# Mutations in a nanobody against a DUF2442 domain-containing protein

The target was a bacterial DUF2442 domain-containing protein: MIYPIAGYKGGNKISRIINVTANDDYTLLIEFEHGNQIRFNMEEMVRKLPYNAISDLEIFKKFRVEDTAICWDADKPTLIPLRLTVDNILFTIRG

The starting nanobody, numbered sequentially along its chain, was: EVQLVESGGGVVQPGGSLRLSCAASGFTFSKHSMYWYRQAAGIERELIAAINSRGYADYVDSVKGRFTISRDNSENTMYLQMNSLRAEDTGLYYCATILPSSPNPYNVYWGQGTLVTVSS

Computed backbone of the complex, before any changes:
């Protein structure tokens, strides 16, 4: 299921991510300011590189939210941090 | 405490095969993804293969078709079968895992490495 995409330019503030919920089925419910939502399914993505790094549910559910990205960062940069940007999400769901 | 111990490295001729093992302890092996990395002299450690807790495997292009990652959850052991070895496969091979942490989502844990030398 795909919800309307947030982020409108012109006369309005650019929408940002205000909340993310991770579910046991590897879906993210991404809520934007002004009420728009995306339900993003990562189940196939976590089977493959590079998103295999968050395929463990305990790690999948532990993320940091930025204005336009969802991040799974290490405390020390011994791995490249995994980021899922709004642009990545929009590219994936076009289709 | 988390421990990862690699073994099975050695010297082999081009076209040969080796099987690496990674014995794991200190965490619930069956619930976590496992990784093989390698490091050639003078370059950064590179990810080469991953296997998740459900057994789905993926590989970087340079080893796909030649290397096979597998796991035996009853023995807390991950394997890397390396076939059709080439000189560029020479390096130190590490197993790794990623475990949840706080405040960051995860920390990475490494073994000490096992050396693979492919030479004629």
């Amino acid at each position: 299921m795909i919800y309307p995409i947030a982020g409108y330019k012109g006369g309005n503030k650019i929408s940002r991510i205000i909340n993310v919920t991770a579910n046991d089925d590897y879906t993210l419910l991404i809520e934007f300011e002004h009420g728009n939502q995306i339900r993003f399914n990562m189940e196939e993505m976590v089977r493959k590189l590079p998103y295999n790094a968050i395929s463990d549910l305990e790690i999948f559910k532990k993320f940091r939210v930025e204005d336009t990205a969802i991040c799974w960062d290490a405390d020390k940069p011994t791995l490249i941090p995994l980021r899922l940007t709004v642009d990545n999400i929009l590219f994936t769901i076009r289709g | 405490e988390v421990q990862l111990v690699e073994s099975g490295g050695g010297v082999v001729q081009p076209g040969g095969s080796l099987r690496l093992s990674c014995a794991a302890s200190g965490f619930t092996f069956s619930k976590h993804s496992m990784y093989w990395y390698r490091q050639a002299a003078g370059i950064e450690r590179e990810l080469i293969a991953a296997i998740n807790s459900r057994g789905y495997a993926d590989y970087v292009d340079s080893v796909k078709g030649r290397f096979t990652i597998s796991r035996d959850n009853s023995e807390n052991t991950m394997y890397l079968q390396m076939n059709s070895l080439r000189a560029e496969d020479t390096g130190l091979y590490y197993c790794a895992t990623i475990l949840p942490s706080s405040p960051n989502p995860y920390n990475v844990y490494w073994g000490q490495g096992t050396l693979v030398t492919v030479s004629s």

All structures and outcomes were computed rather than measured, and real binding may differ.

## P100V

In the binder's CDR3, P100 rested against the target's helical residues E58 and I59. Compared with the starting design, P100V was predicted to bind better. Valine kept both contacts and also reached target K62, although binder H32 and Y35 each lost a hydrogen bond. Its branched side chain or freer backbone may have fitted this surface better. The mutant became the working design.

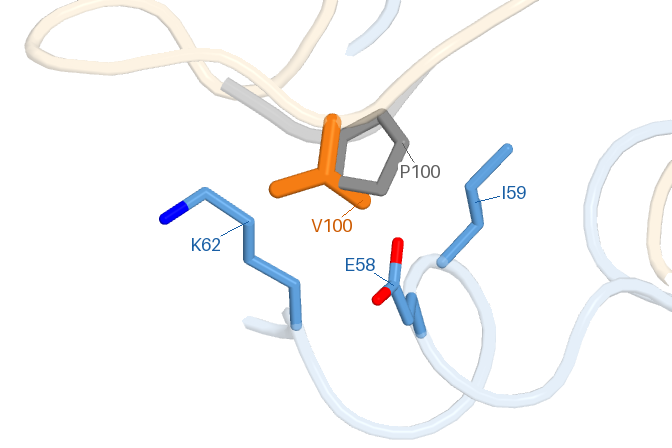
P100V beside target E58, I59 and K62, with the old side chain gray, the new one orange and target residues blue. Each close-up shows one of several predicted models, with close polar atoms joined by dashes; only those that persist from model to model count as bonds in the text.

## S33T+Y56F+V100L+S101K

Binder S33 hydrogen-bonded to target S55 and D56, and binder Y56 to target R47. In CDR3, V100 lay against target E58, I59 and K62, while S101 only grazed the last of these. Together, S33T+Y56F+V100L+S101K was expected to weaken the interaction greatly. The mutant could not be placed reliably on the target and was discarded, with no single mutation identifiable as the cause.

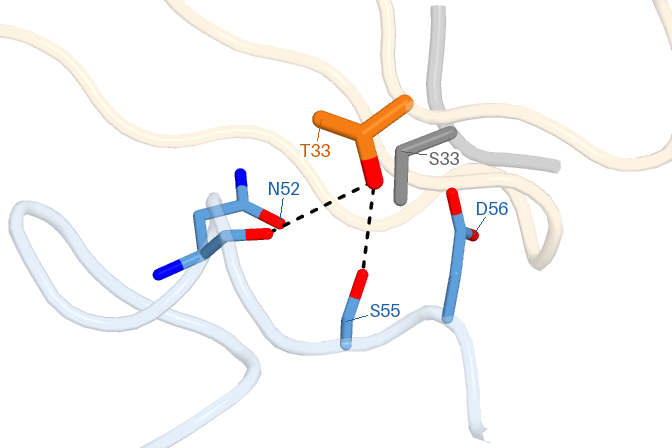
S33T with target N52, S55 and D56.

## R54V+D58W+V100W+N107Y

Binder R54 touched target Y26 and formed a salt bridge with target E43, while binder D58 lay against target K48 and L49, bonding to the latter's backbone. V100 retained its three partners, and binder N107 brushed target K76. On evaluation, R54V+D58W+V100W+N107Y was predicted to bind far more weakly than the working design and was dropped. No dependable complex emerged, so crowding by three new aromatic side chains remained only a possibility.

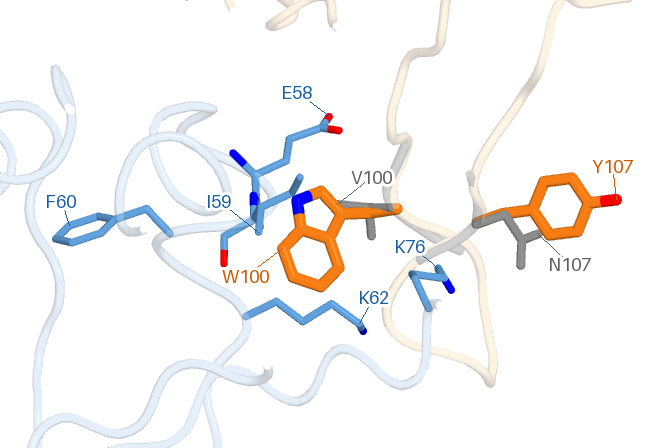
V100W and N107Y laid onto the earlier design's pose, with target E58, I59, F60, K62 and K76.

## S33V

In the binder's CDR1, S33 bonded to target S55 and D56 through its hydroxyl, and to D56 through its backbone as well. The S33V substitution sharply reduced predicted affinity and was rejected. It left no trustworthy binding geometry. Valine removes the hydroxyl and adds a branch close to the backbone. Threonine, tried earlier alongside other mutations, shares that branch, so limited room was a plausible explanation.

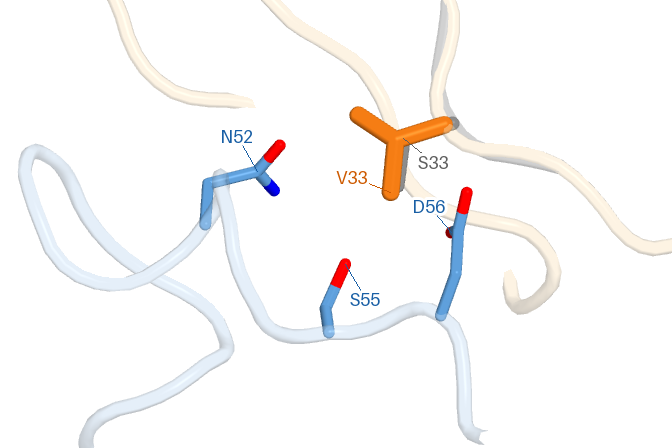
S33V superimposed on the earlier design's pose, with target N52, S55 and D56.

## K31F

Binder K31, also in CDR1, made only glancing contact with target D56. The computed effect of K31F on binding was strongly unfavorable, and lysine stayed. The mutant's position on the target was uncertain, and so faint an original contact did not explain so large a loss.

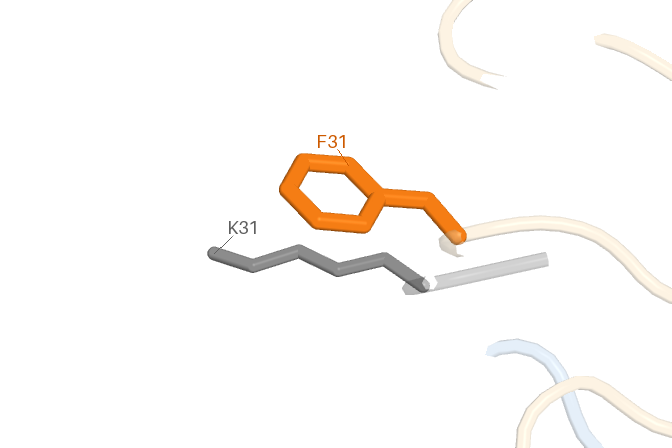
K31F, with no target residue near enough to be drawn.

## N52L+Y59W+N104D+N107S

All four binder residues made only marginal contacts: N52 with target V46, R47, N52 and S55, and Y59, N104 and N107 with target L49, K62 and K76, respectively. Against the working design, N52L+Y59W+N104D+N107S was predicted to bind worse and was set aside.

The leucine settled against target R47, N52 and S55, but binder D104 and S107 found no lasting partners. Binder S33 lost its bond to target S55, and binder A50 and V100 lost some packing, while Y35 and I98 gained contacts. These exchanges may have cost more than they returned.

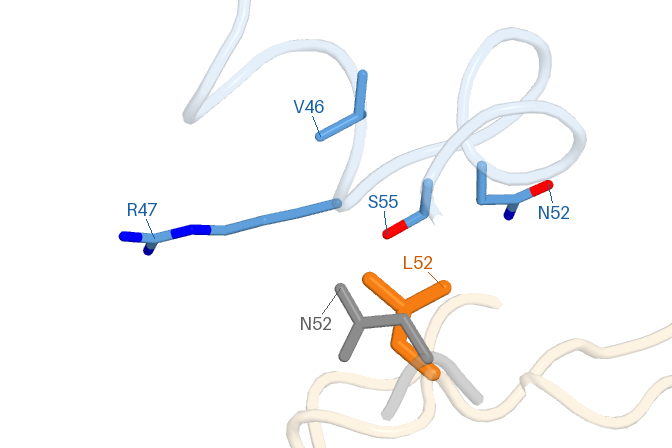
Binder mutation N52L with target V46, R47, N52 and S55.

## Y106H

The ring of binder Y106, in CDR3, lay against target I59, D73 and A74. Y106H strengthened the modelled interaction and entered the working design.

Histidine contacted target I59 and K62 and hydrogen-bonded to the K62 backbone, while its own backbone paired with those of target D73 and D75. Nearby, binder V108 gained a backbone bond to target D75. The smaller ring, with its polar nitrogens, probably let CDR3 settle where these main-chain bonds could form.

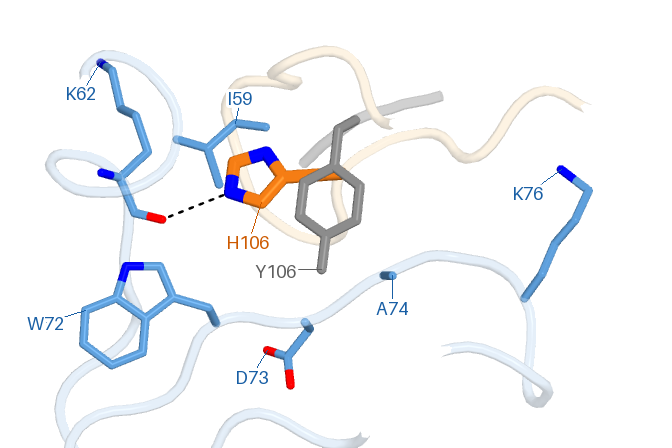
Y106H among target I59, K62, W72, D73, A74 and K76.

## Y56E+N107H

Binder Y56, in CDR2, leaned on target R47 and hydrogen-bonded to it, while binder N107 now skimmed target D75. When evaluated, Y56E+N107H was predicted to bind about as strongly as the working design, which stayed unchanged. Glutamate formed a salt bridge with target R47 and histidine bonded to target D75, but binder R54 lost its bridge to target E43. The gains and the loss may have cancelled.

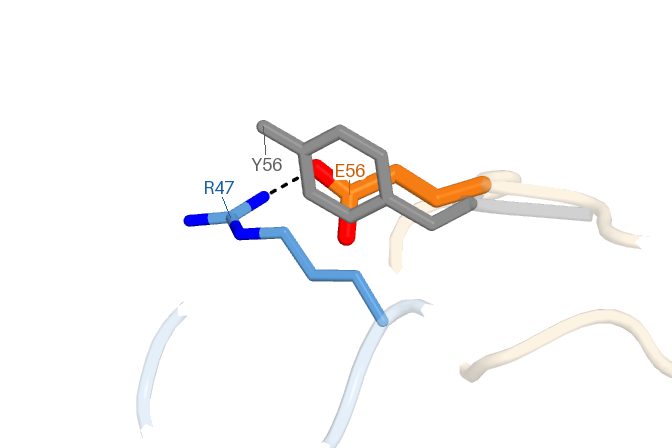
Y56E beside target R47.

## R54W+Y56E

Binder R54 paired with target E43 but also sat near the like charge of target R47, the partner of binder Y56. The double substitution R54W+Y56E was roughly neutral for predicted affinity and was not retained. Glutamate again bridged to target R47, while tryptophan only brushed target Y26, R47 and S55. One salt bridge had apparently been traded for another, with little added packing.

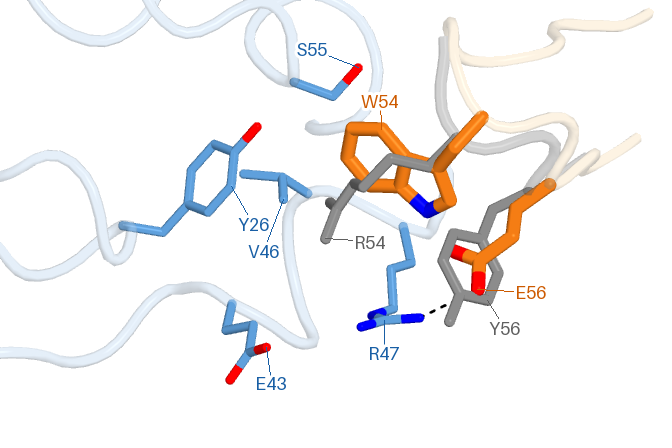
R54W and Y56E with target Y26, E43, V46, R47 and S55.

## R54M+D58I+P105M+H106F

In CDR2, R54 bridged to target E43, and D58 held the target's K48–L49 loop. In CDR3, P105 covered target D73 to D75, and H106 bonded to the target backbone at K62, D73 and D75. The expected effect of R54M+D58I+P105M+H106F was strongly unfavorable, and the mutant was discarded. No credible arrangement of the pair was found. Losing three polar side chains may have contributed, but the individual effects could not be separated.

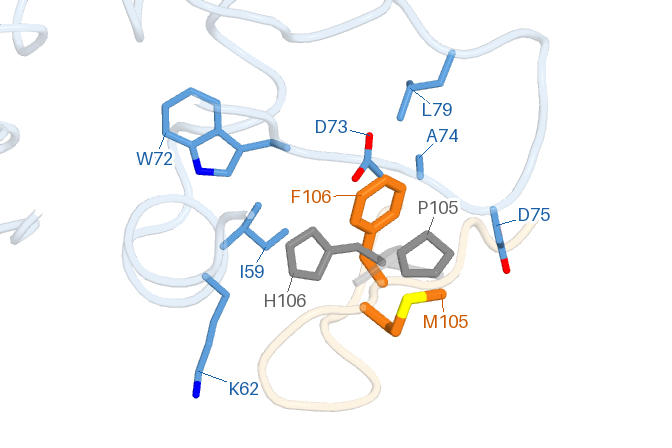
H106F and P105M laid onto the earlier design's pose, with target I59, K62, W72 to D75 and L79.

## H32K+R54W+Y56E+N104G

Binder H32 hydrogen-bonded to target E58, and binder N104 touched target D73. In CDR2, R54 and Y56 still engaged target E43 and R47. Relative to the working design, H32K+R54W+Y56E+N104G was predicted to bind better, and all four mutations were carried forward.

Lysine formed salt bridges with both D56 and E58 of the target. Tryptophan met target Y26, glutamate paired with target R47, and glycine made no persistent contact. Since R54W+Y56E had been neutral alone, the gain seemed to require H32K, N104G or both. A positive charge between two carboxylates offered the clearest rationale, although glycine might also have relaxed CDR3.

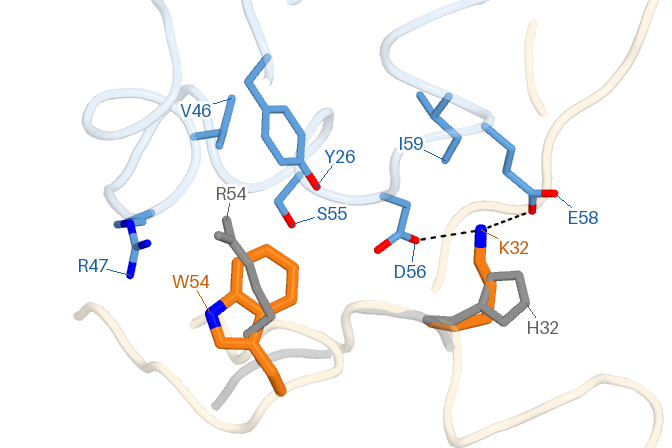
R54W and H32K with target residues including Y26, R47, S55, D56 and E58.

## K32N+H106Q

Binder K32 bridged target D56 and E58, while binder H106 lay against target I59 and K62 amid its hydrogen bonds to the target backbone. K32N+H106Q greatly weakened the computed interaction and was rejected. The complex could not be modelled with confidence. Asparagine lacks lysine's charge and reach, and glutamine lacks histidine's rigid ring, so two anchors may have been disturbed at once.

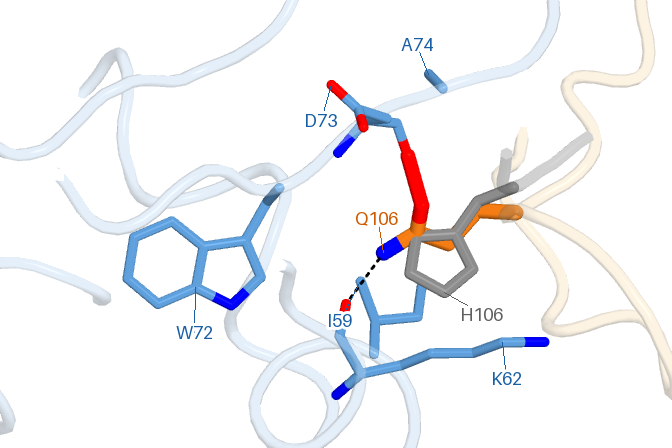
H106Q with target I59, K62, W72, D73 and A74.

## H106F

The side chain of binder H106 both packed against the target and hydrogen-bonded to its backbone at K62. Evaluated alone, H106F gave a mutant predicted to bind more weakly than the working design, so histidine remained. Phenylalanine contacted target I59, K62, W72 and D73 and preserved the main-chain pairing with target D73 and D75. Its ring could not make the bond to K62, however, and broader packing apparently did not compensate.

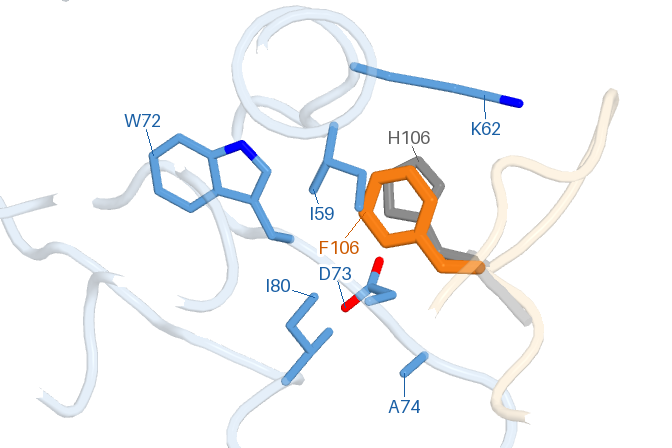
H106F among target I59, K62, W72, D73, A74 and I80.

## N107R

By this stage, binder N107 rested on target D75 and hydrogen-bonded to it. The N107R substitution left predicted affinity about the same and was not adopted. Arginine kept the packing but lost the hydrogen bond and formed no salt bridge, while binder W110 gained contact with target T78. An opposite charge nearby was seemingly of little use without the geometry to pair.

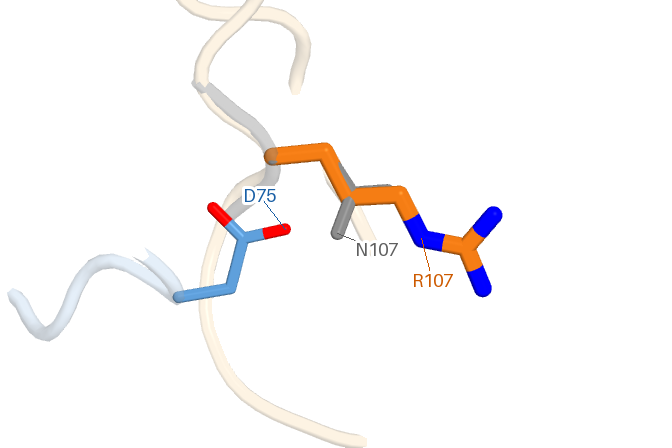
N107R beside target D75.

## Y35S+N107H

Binder Y35, in CDR1, covered target N52 and A53 and bonded to the N52 backbone, while binder N107 held target D75. The predicted effect of Y35S+N107H on binding was favorable, and the mutant became the working design.

Serine scarcely reached target N52, and binder S33 took over the bond to that backbone, giving up its side-chain bonds to target S55 and D56. Histidine preserved the contacts with target D75, and binder W110 met target T78. Removing the tyrosine may have let CDR1 reseat, but neither mutation was tested alone.

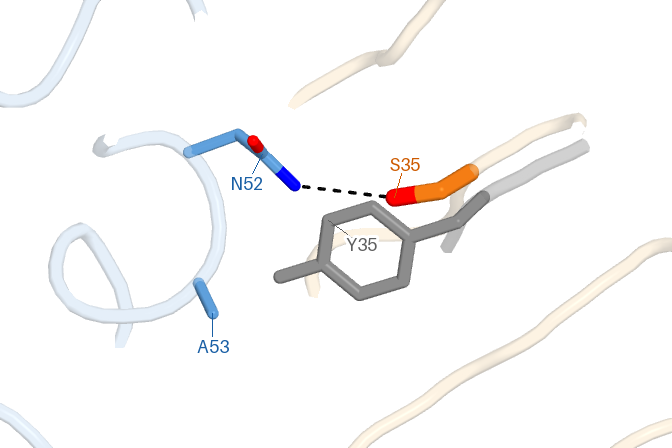
Y35S with target N52 and A53.

## K32A

Binder K32 still paired with the target's acidic D56 and E58. Compared with the working design, K32A was predicted to bind far worse, and lysine was kept. Alanine had no stable contact with the target. Both salt bridges disappeared, as did the backbone bond from binder S33 to target D56, suggesting that lysine supplied attraction and also held its neighbor in place.

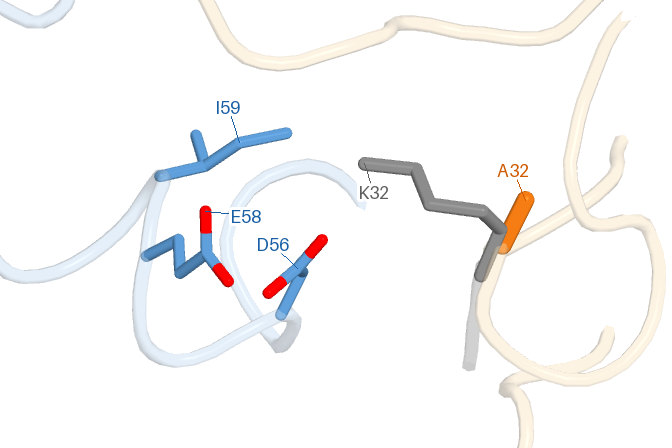
K32A with target D56, E58 and I59.

## The final design

The best design was the one reached with Y35S+N107H. It carried H32K+Y35S+R54W+Y56E+P100V+N104G+Y106H+N107H and was predicted to bind far better than the starting nanobody, through a confidently modelled interface.

Its sequence was: EVQLVESGGGVVQPGGSLRLSCAASGFTFSKKSMSWYRQAAGIERELIAAINSWGEADYVDSVKGRFTISRDNSENTMYLQMNSLRAEDTGLYYCATILVSSPGPHHVYWGQGTLVTVSS

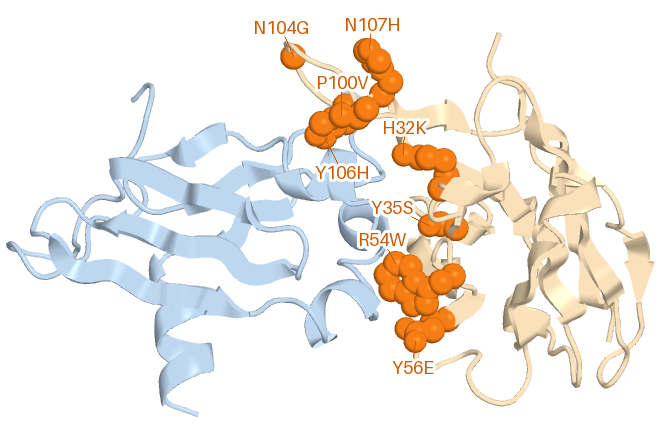
The final complex, with the target pale blue, the binder pale orange and side chains that differ from the start as orange spheres.

## What the target wants from a binder

The predictions most clearly favored lysine at binder position 32, facing target D56 and E58, and histidine at 106, whose compact polar ring bonded to the target's K62 backbone. They also preferred a small, unbranched serine at 33 and valine over proline at 100. Binder residues 105 to 108 held the target's D73–K76 loop through packing and hydrogen bonds, many involving the backbone.

In CDR2, the favored design placed tryptophan at 54 against target Y26, glutamate at 56 against target R47, and aspartate at 58 on the target's K48–L49 loop. The first two were neutral as a pair and, like S35, G104 and H107 in the binder, appeared in improvements only alongside other mutations. Binder Y37, L47, A50, I98 and W110 added nonpolar packing but were never varied.

The predictions argued against removing the charge at binder position 32, branching at 33, or placing phenylalanine at 31 or 106. Combinations that put hydrophobic residues at 58 or enlarged 100 also fared poorly, though those changes were never isolated. Overall, they favored well-placed charges and hydrogen bonds to the target's backbone over added hydrophobic bulk.